Q: The target is an SCP2 sterol-binding domain-containing protein from Thermanaerothrix.

Target sequence: MSENPTPACFDLVAMLAQRFDPAAARGQEGEIQFFFSGAESGACYLRMTKTACTFHLGEALYPKLTLRVDCDVWKAILRGELTWEKAMMERRFLATGSFPLLAQMPRIFKFG

Starting nanobody, numbered sequentially: QVQLVESGGGLVQAGGSLRLSCAASGFTIKNSAAAWYRQAPGKEREWVAAISARLGATRYADSVKGRFTISRDNAKNTVYLQMNSLKPEDTAVYYCNVYVQRVNGDPENYWGQGTQVTVSA

The predicted pose of the binder on its target:
Amino acid sequence: MSENPTPACFDLVAMLAQRFDPAAARGQEGEIQFFFSGAESGACYLRMTKTACTFHLGEALYPKLTLRVDCDVWKAILRGELTWEKAMMERRFLATGSFPLLAQMPRIFKFG
Amino acid sequence: QVQLVESGGGLVQAGGSLRLSCAASGFTIKNSAAAWYRQAPGKEREWVAAISARLGATRYADSVKGRFTISRDNAKNTVYLQMNSLKPEDTAVYYCNVYVQRVNGDPENYWGQGTQVTVSA
């Protein structure tokens, strides 16, 4: 029941749920929280189980990993204009939580 | 030294109210999720209420919805549980839990020692 369009970077996170590779995730479970800033802002998260990943609006209670990133930076990463490795090194986003999961996201969700 | 200290428990008659406090020291709760759990004698510990780290979204077990309210005061580094319309089945030891994420590190769970709540008929 939104009166405004969903931010485009939310759609990109939801697409990652569809691209989730449970074999690559190696049985890891938990939530990955996103907080987007900039002209398009908001909160959403991915919930991983051993077999599936689902998209959710809002804030998870106990995320395994939390990312705070400008929505335009997120778009650039997923479009291949900025590699995940370079974004990490240049601190184009802020991360708290599981370091191994952070590093594995491109393989688990097939991006970058 | 990291510490969580619960207070505010006690004996109260059914229909009464209590406010539990959970004061944190040695770390800041500002960006941490917090929760209350309870354990009655002979029963497993059960989740009661939680508040999310950044947005402050609250969630409650069905058995306490409409009667209990969780809140957080970042300036006092304290989590609260306001318990209204208390029932004998609310009798338990209440535990505060704080879930702390680290920058590029494993998260940690901190627990208090608990405070007894006893609700007489």
């Amino acid at each position: 029941m939104s009166e405004n369009p969903t931010p485009a970077c939310f759609d990109l996170v939801a697409m990652l749920a569809q691209r989730f590779d449970p074999a690559a995730a190696r049985g890891q479970e938990g939530e990955i929280q996103f907080f987007f800033s900039g002209a398009e802002s908001g909160a959403c998260y991915l919930r991983m189980t051993k077999t599936a990943c689902t998209f959710h609006l809002g804030e998870a209670l106990y995320p395994k990993l939390t990312l705070r990133v400008d929505c335009d930076v997120w778009k650039a990463i997923l479009r291949g204009e900025l590699t995940w490795e370079k974004a990490m090194m240049e601190r184009r986003f802020l991360a708290t939580g599981s370091f191994p999961l952070l590093a594995q996201m491109p393989r688990i969700f097939k991006f970058g | 030294q990291v510490q969580l200290v619960e207070s505010g428990g006690g004996l109260v008659q059914a229909g009464g109210s209590l406010r539990l406090s959970c004061a944190a020291s040695g770390f800041t709760i500002k960006n941490s999720a917090a929760a209350w759990y309870r354990q009655a004698p002979g029963k497993e510990r059960e989740w009661v209420a939680a508040i999310s780290a950044r947005l402050g979204a609250t969630r409650y077990a069905d058995s306490v919805k409409g009667r209990f309210t969780i809140s957080r005061d970042n300036a006092k580094n304290t989590v609260y549980l306001q318990m209204n319309s208390l029932k004998p089945e609310d009798t338990a030891v209440y535990y505060c839990n704080v879930y702390v994420q680290r920058v590029n590190g494993d998260p940690e769970n901190y627990w208090g020692q608990g405070t007894q709540v006893t609700v007489s008929a």

A: Every structure and binding effect described here is computed, not measured.

Q: The first trial is S52Y/R54D/N104D/G105Y. What does it do?

A: In the binder's CDR2, S52 hydrogen-bonds to target E59, and R54 lies against target F35 and R68. In CDR3, N104 rests on target F99 and G105 grazes target G97. The set is predicted to be very harmful. No reliable pose emerges, so no single mutation can be blamed.

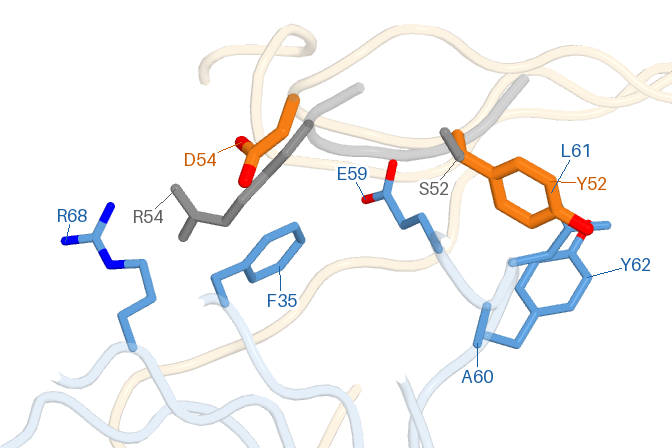
S52Y/R54D overlaid on the earlier pose near target F35, E59 and R68, with old side chains gray, new ones orange and target residues blue. Here and below, any dashes link polar atoms that lie close in one sampled model; the discussion ignores those that don't recur across predictions.

Q: What about I51L/S52Q/A57S/R59K, all in CDR2?

A: Binder I51 and A57 brush target L61, while S52 and R59 hydrogen-bond to target E59. This is predicted to be very harmful, leaving no dependable pose. Altering both partners of E59 may be too disruptive.

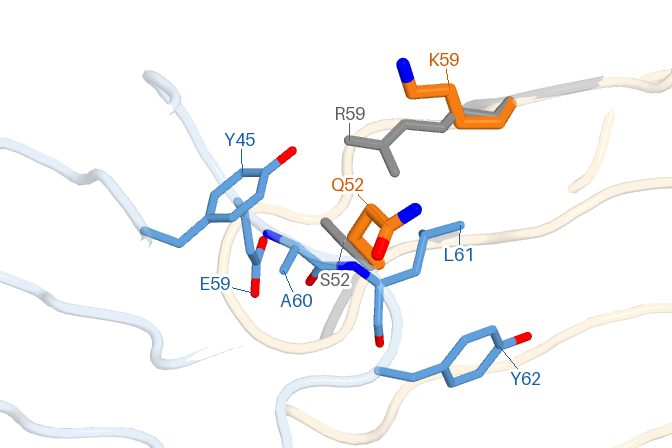
S52Q/R59K overlaid on the earlier pose near target E59 and L61.

Q: And L55R/Y99F/D106E?

A: Binder L55 packs against target F35 and E59, Y99 lies on target Y62 and bonds to the P63 backbone, and D106 has no steady partner. The prediction is very harmful, with the pose unresolved. Phenylalanine lacks tyrosine's hydrogen-bonding hydroxyl, which may contribute.

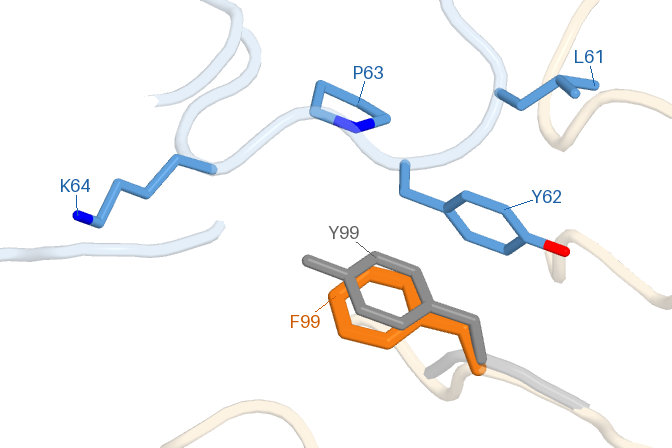
Y99F overlaid on the earlier pose beside target Y62 and P63.

Q: How does S52T/G105R fare?

A: It replaces the binder serine bonded to target E59 and the glycine beside target G97. The pair is predicted to be helpful and becomes the best design so far. T52 keeps the bond and also packs on target L61, plausibly through its extra methyl. R105 forms a backbone-to-backbone hydrogen bond with G97. Either could account for the gain.

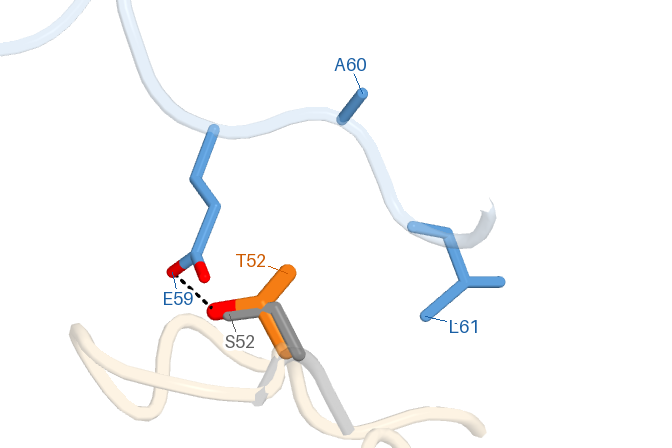
S52T beside target E59 and L61.

Q: From that design, what does R102Y/V103F do?

A: Binder R102 pairs its backbone with target G97, and V103 just reaches target T96. These mutations are predicted to be harmless but bring no gain, so they are not kept. Y102 retains the bond, which needs no particular side chain, and F103 only skims target A95.

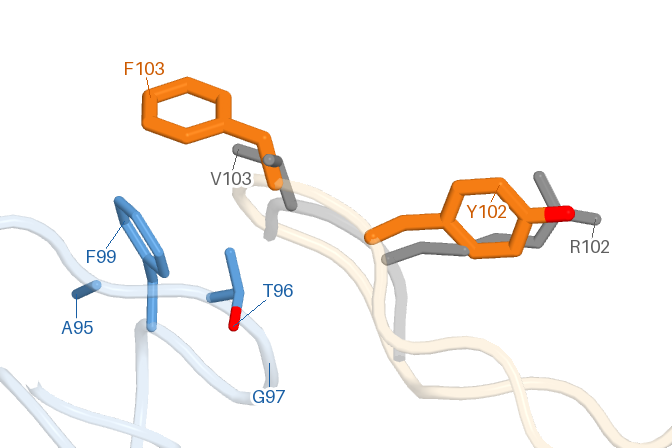
R102Y/V103F near target A95, T96 and G97.

Q: And the same pair within Y99H/R102Y/V103F?

A: Binder Y99 packs on target Y62 and P63 and bonds to both backbones. Again the predicted result is harmless, and nothing is carried forward. H99 keeps the Y62 packing and P63 bond, while F103 now meets target F99. Comparison with the previous trial suggests that histidine, another polar ring, can stand in for tyrosine.

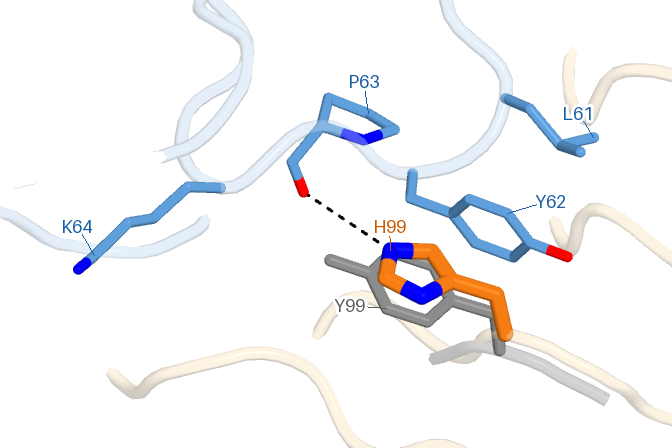
Y99H beside target Y62 and P63.

Q: What happens with T52H/R54D?

A: Binder T52 contacts target E59 and L61, and R54 sits by target F35 and the like-charged R68. Replacing them is predicted to be very harmful, and no credible pose remains. Aspartate might suit R68 but repel E59, or histidine might crowd position 52.

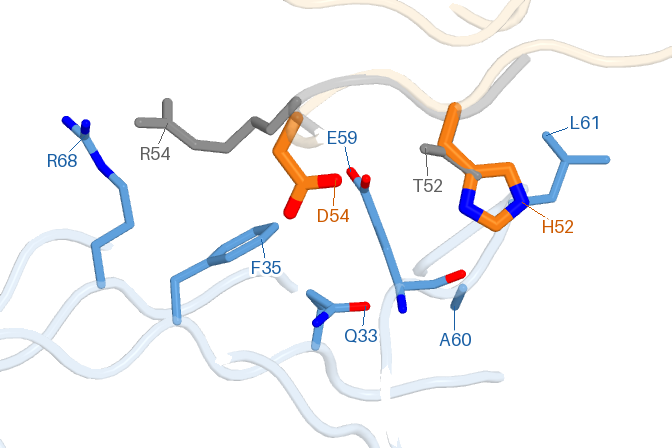
T52H/R54D overlaid on the earlier pose near target E59, L61 and R68.

Q: What about Y99S/N104P in CDR3?

A: Binder Y99 covers target Y62 and P63, and N104 leans on target F99. The pair is predicted to be very harmful, without a trustworthy pose. Serine gives up the ring, and proline restricts the backbone; either may matter.

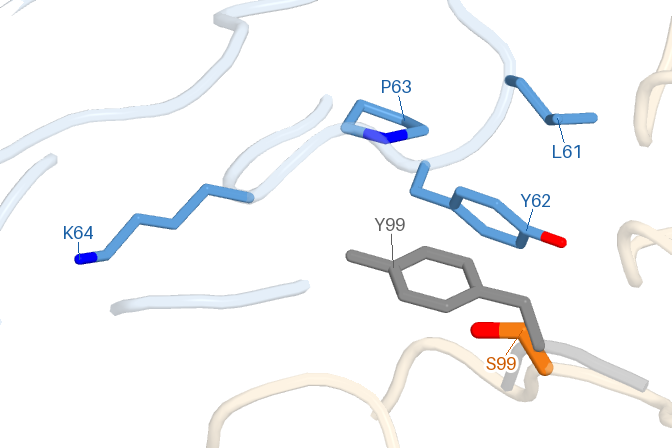
Y99S near target Y62 and P63.

Q: And R54D/N104Y/R105N?

A: Binder R54 touches target F35 and R68, N104 touches target F99, and R105 bonds to target G97. These too are predicted to be very harmful, with no settled pose. R54D keeps appearing in unfavorable sets, though never alone.

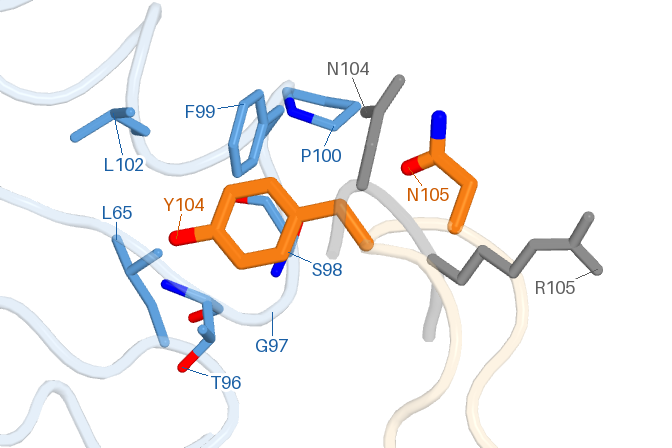
N104Y/R105N overlaid on the earlier pose near target G97 and F99.

Q: What comes of L55N/N104G?

A: Binder L55 packs against target E59, and N104 against target F99. A very harmful effect is predicted, and the pose becomes uncertain. Lost packing at either site could explain it.

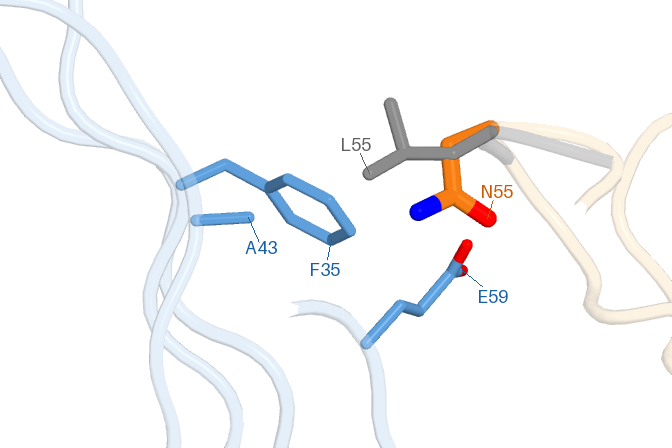
L55N overlaid on the earlier pose near target F35 and E59.

Q: How about T52A/N104S?

A: Binder T52 bonds to target E59 and packs on L61, while N104 meets target F99. Shrinking both is predicted to be very harmful, although a pose survives. A52 still touches E59 but loses the bond and the L61 contact. S104 only grazes target G97 and F99, and binder R54 no longer packs on target R68. The hydroxyl at 52 probably matters, though it is not tested alone.

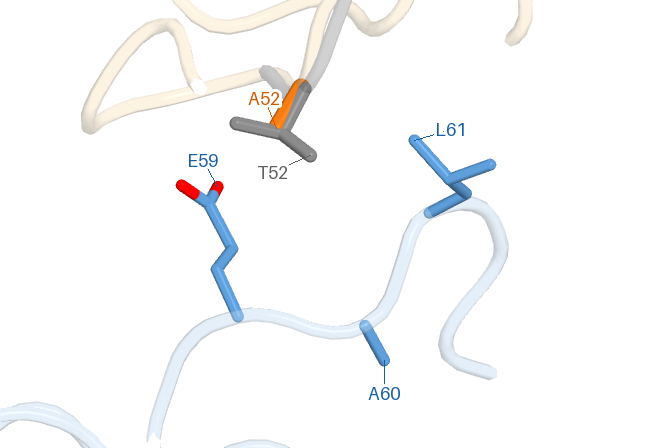
T52A beside target E59 and L61.

Q: What does R54S/G56E/R59F/Y99W do?

A: Binder R54 and R59 bond to target E59, G56 barely reaches it, and Y99 sits on target Y62 and P63. The combination is predicted to be very harmful. With no convincing pose and so much changed, the cause stays open.

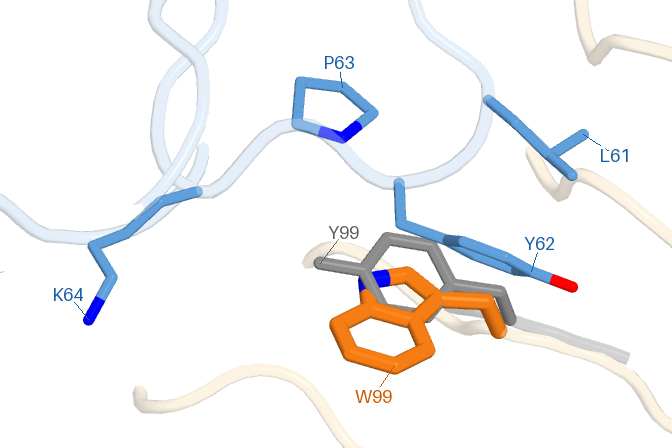
Y99W overlaid on the earlier pose beside target Y62 and P63.

Q: And A33S/R54H/R102Y?

A: Binder A33, in CDR1, packs on target L61, R54 lies near the positive target R68, and R102 bonds to target G97. This set is predicted to be helpful and is now the best design so far. S33 adds a hydrogen bond to the L61 backbone. H54 keeps the packing on target F35 and bonds to both E59 and R68, probably easing charge repulsion. Y102 preserves the G97 bond, while binder Q101 loses its bond to target P63. The credit cannot be divided, though R102Y brought no gain in earlier company.

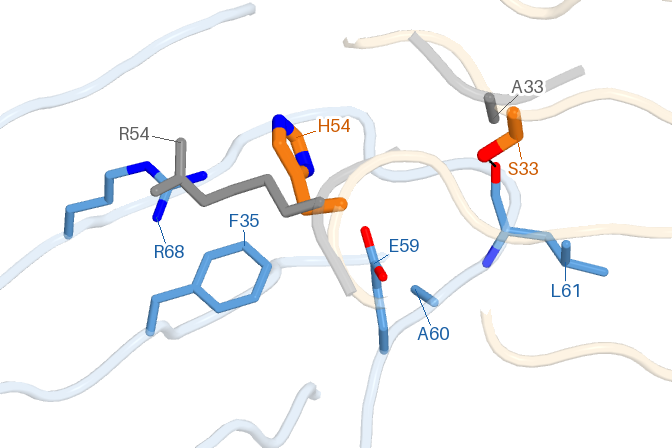
A33S/R54H near target F35, E59, L61 and R68.

Q: Building on that, what about L55F/Y99P?

A: Binder L55 packs on target F35 and E59, and Y99 bonds to the backbone of target Y62 and P63. The pair is predicted to be harmful. F55 trades F35 for target A43, and P99 keeps only the Y62 packing. Binder N97 gains a bond to Y62, but Q101 loses its bond to target T66. Proline's inability to donate a hydrogen bond may be part of the cost.

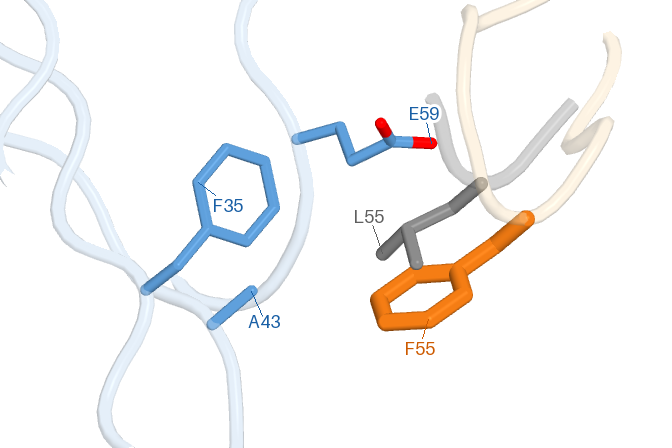
L55F near target F35, A43 and E59.

Q: And T52R/L55N/Y99F/Y102F?

A: Binder T52 and L55 both contact target E59, Y99 holds target Y62 and P63, and Y102 pairs with target G97. The predicted effect is very harmful, with no clear pose. L55N and Y99F each appeared in an unfavorable set before, but neither is isolated.

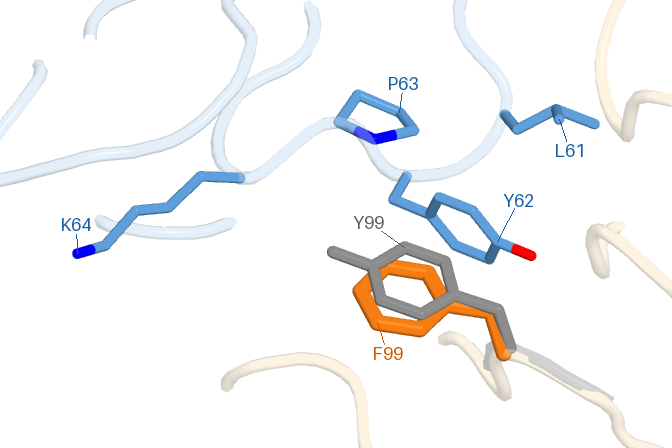
Y99F overlaid on the earlier pose near target Y62 and P63.

Q: How does S33E/I51V/G56P fare?

A: Binder S33 bonds to the target L61 backbone, I51 brushes L61, and G56 brushes target E59. The trio is predicted to be very harmful and yields no reliable pose. Glutamate may be too large beside L61, or proline may distort CDR2.

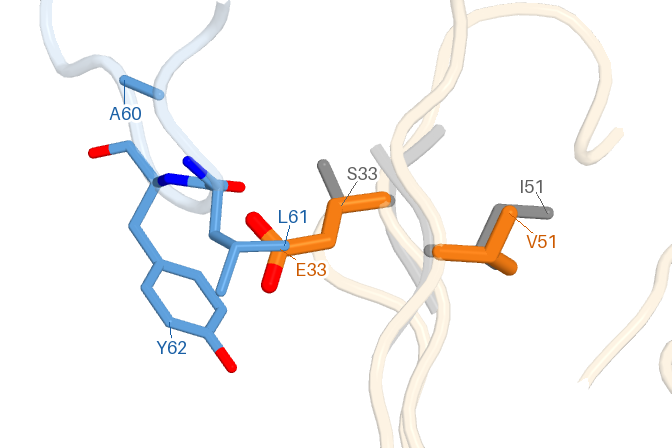
S33E/I51V overlaid on the earlier pose near target L61 and Y62.

Q: What about K30S/Y99H/Q101M/V103F?

A: Binder K30 has no steady contact, Y99 lies on target Y62 and P63, Q101 bonds to target T66, and V103 grazes target T96. Together these mutations are predicted to be helpful, and they are kept. M101 packs on target P63, L65 and T96, F103 meets target F99, and binder N104 gains a backbone bond to target G97. H99 retains the packing and the P63 bond, while S30 stays clear of the target. Since Y99H and V103F were neutral in earlier company, methionine's nonpolar packing is a plausible, unproven source of the gain.

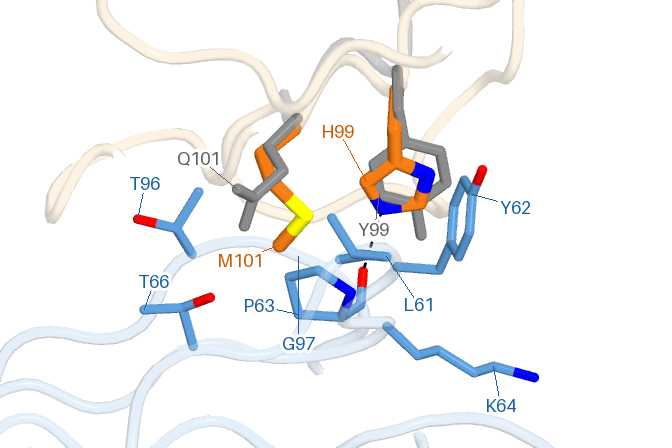
Y99H/Q101M near target Y62, P63, T66 and T96.

Q: Which design is best overall?

A: The one carrying S52T/G105R, A33S/R54H/R102Y and K30S/Y99H/Q101M/V103F. It is predicted to bind far better than the start, with a confidently modelled interface.

Final sequence: QVQLVESGGGLVQAGGSLRLSCAASGFTISNSSAAWYRQAPGKEREWVAAITAHLGATRYADSVKGRFTISRDNAKNTVYLQMNSLKPEDTAVYYCNVHVMYFNRDPENYWGQGTQVTVSA

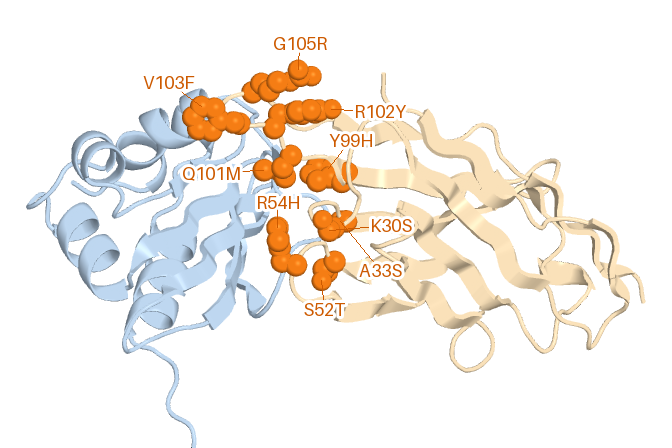
The final complex, with the target pale blue, the binder pale orange and side chains that differ from the start as orange spheres.

Q: What does this target want from a binder?

A: The predictions favor a grip on two stretches of the target. Around target E59 to P63, they favor small hydroxyl side chains at binder 33 and 52, histidine at 54 between target E59 and R68, and the original L55 and R59. Binder 99 suits a ring that can hydrogen-bond, tyrosine or histidine, against target Y62 and P63, with methionine at 101 packing nearby.

Around target T96 to F99, they favor backbone bonds from binder 102, 104 and 105 to G97, with F103 and N104 against target F99.

They disfavor sets that put a large side chain or alanine at binder 52, aspartate at 54 or proline in these loops, and sets that replace L55 or N104. Because mutations always come in groups, these cautions apply more firmly to the combinations than to any single residue.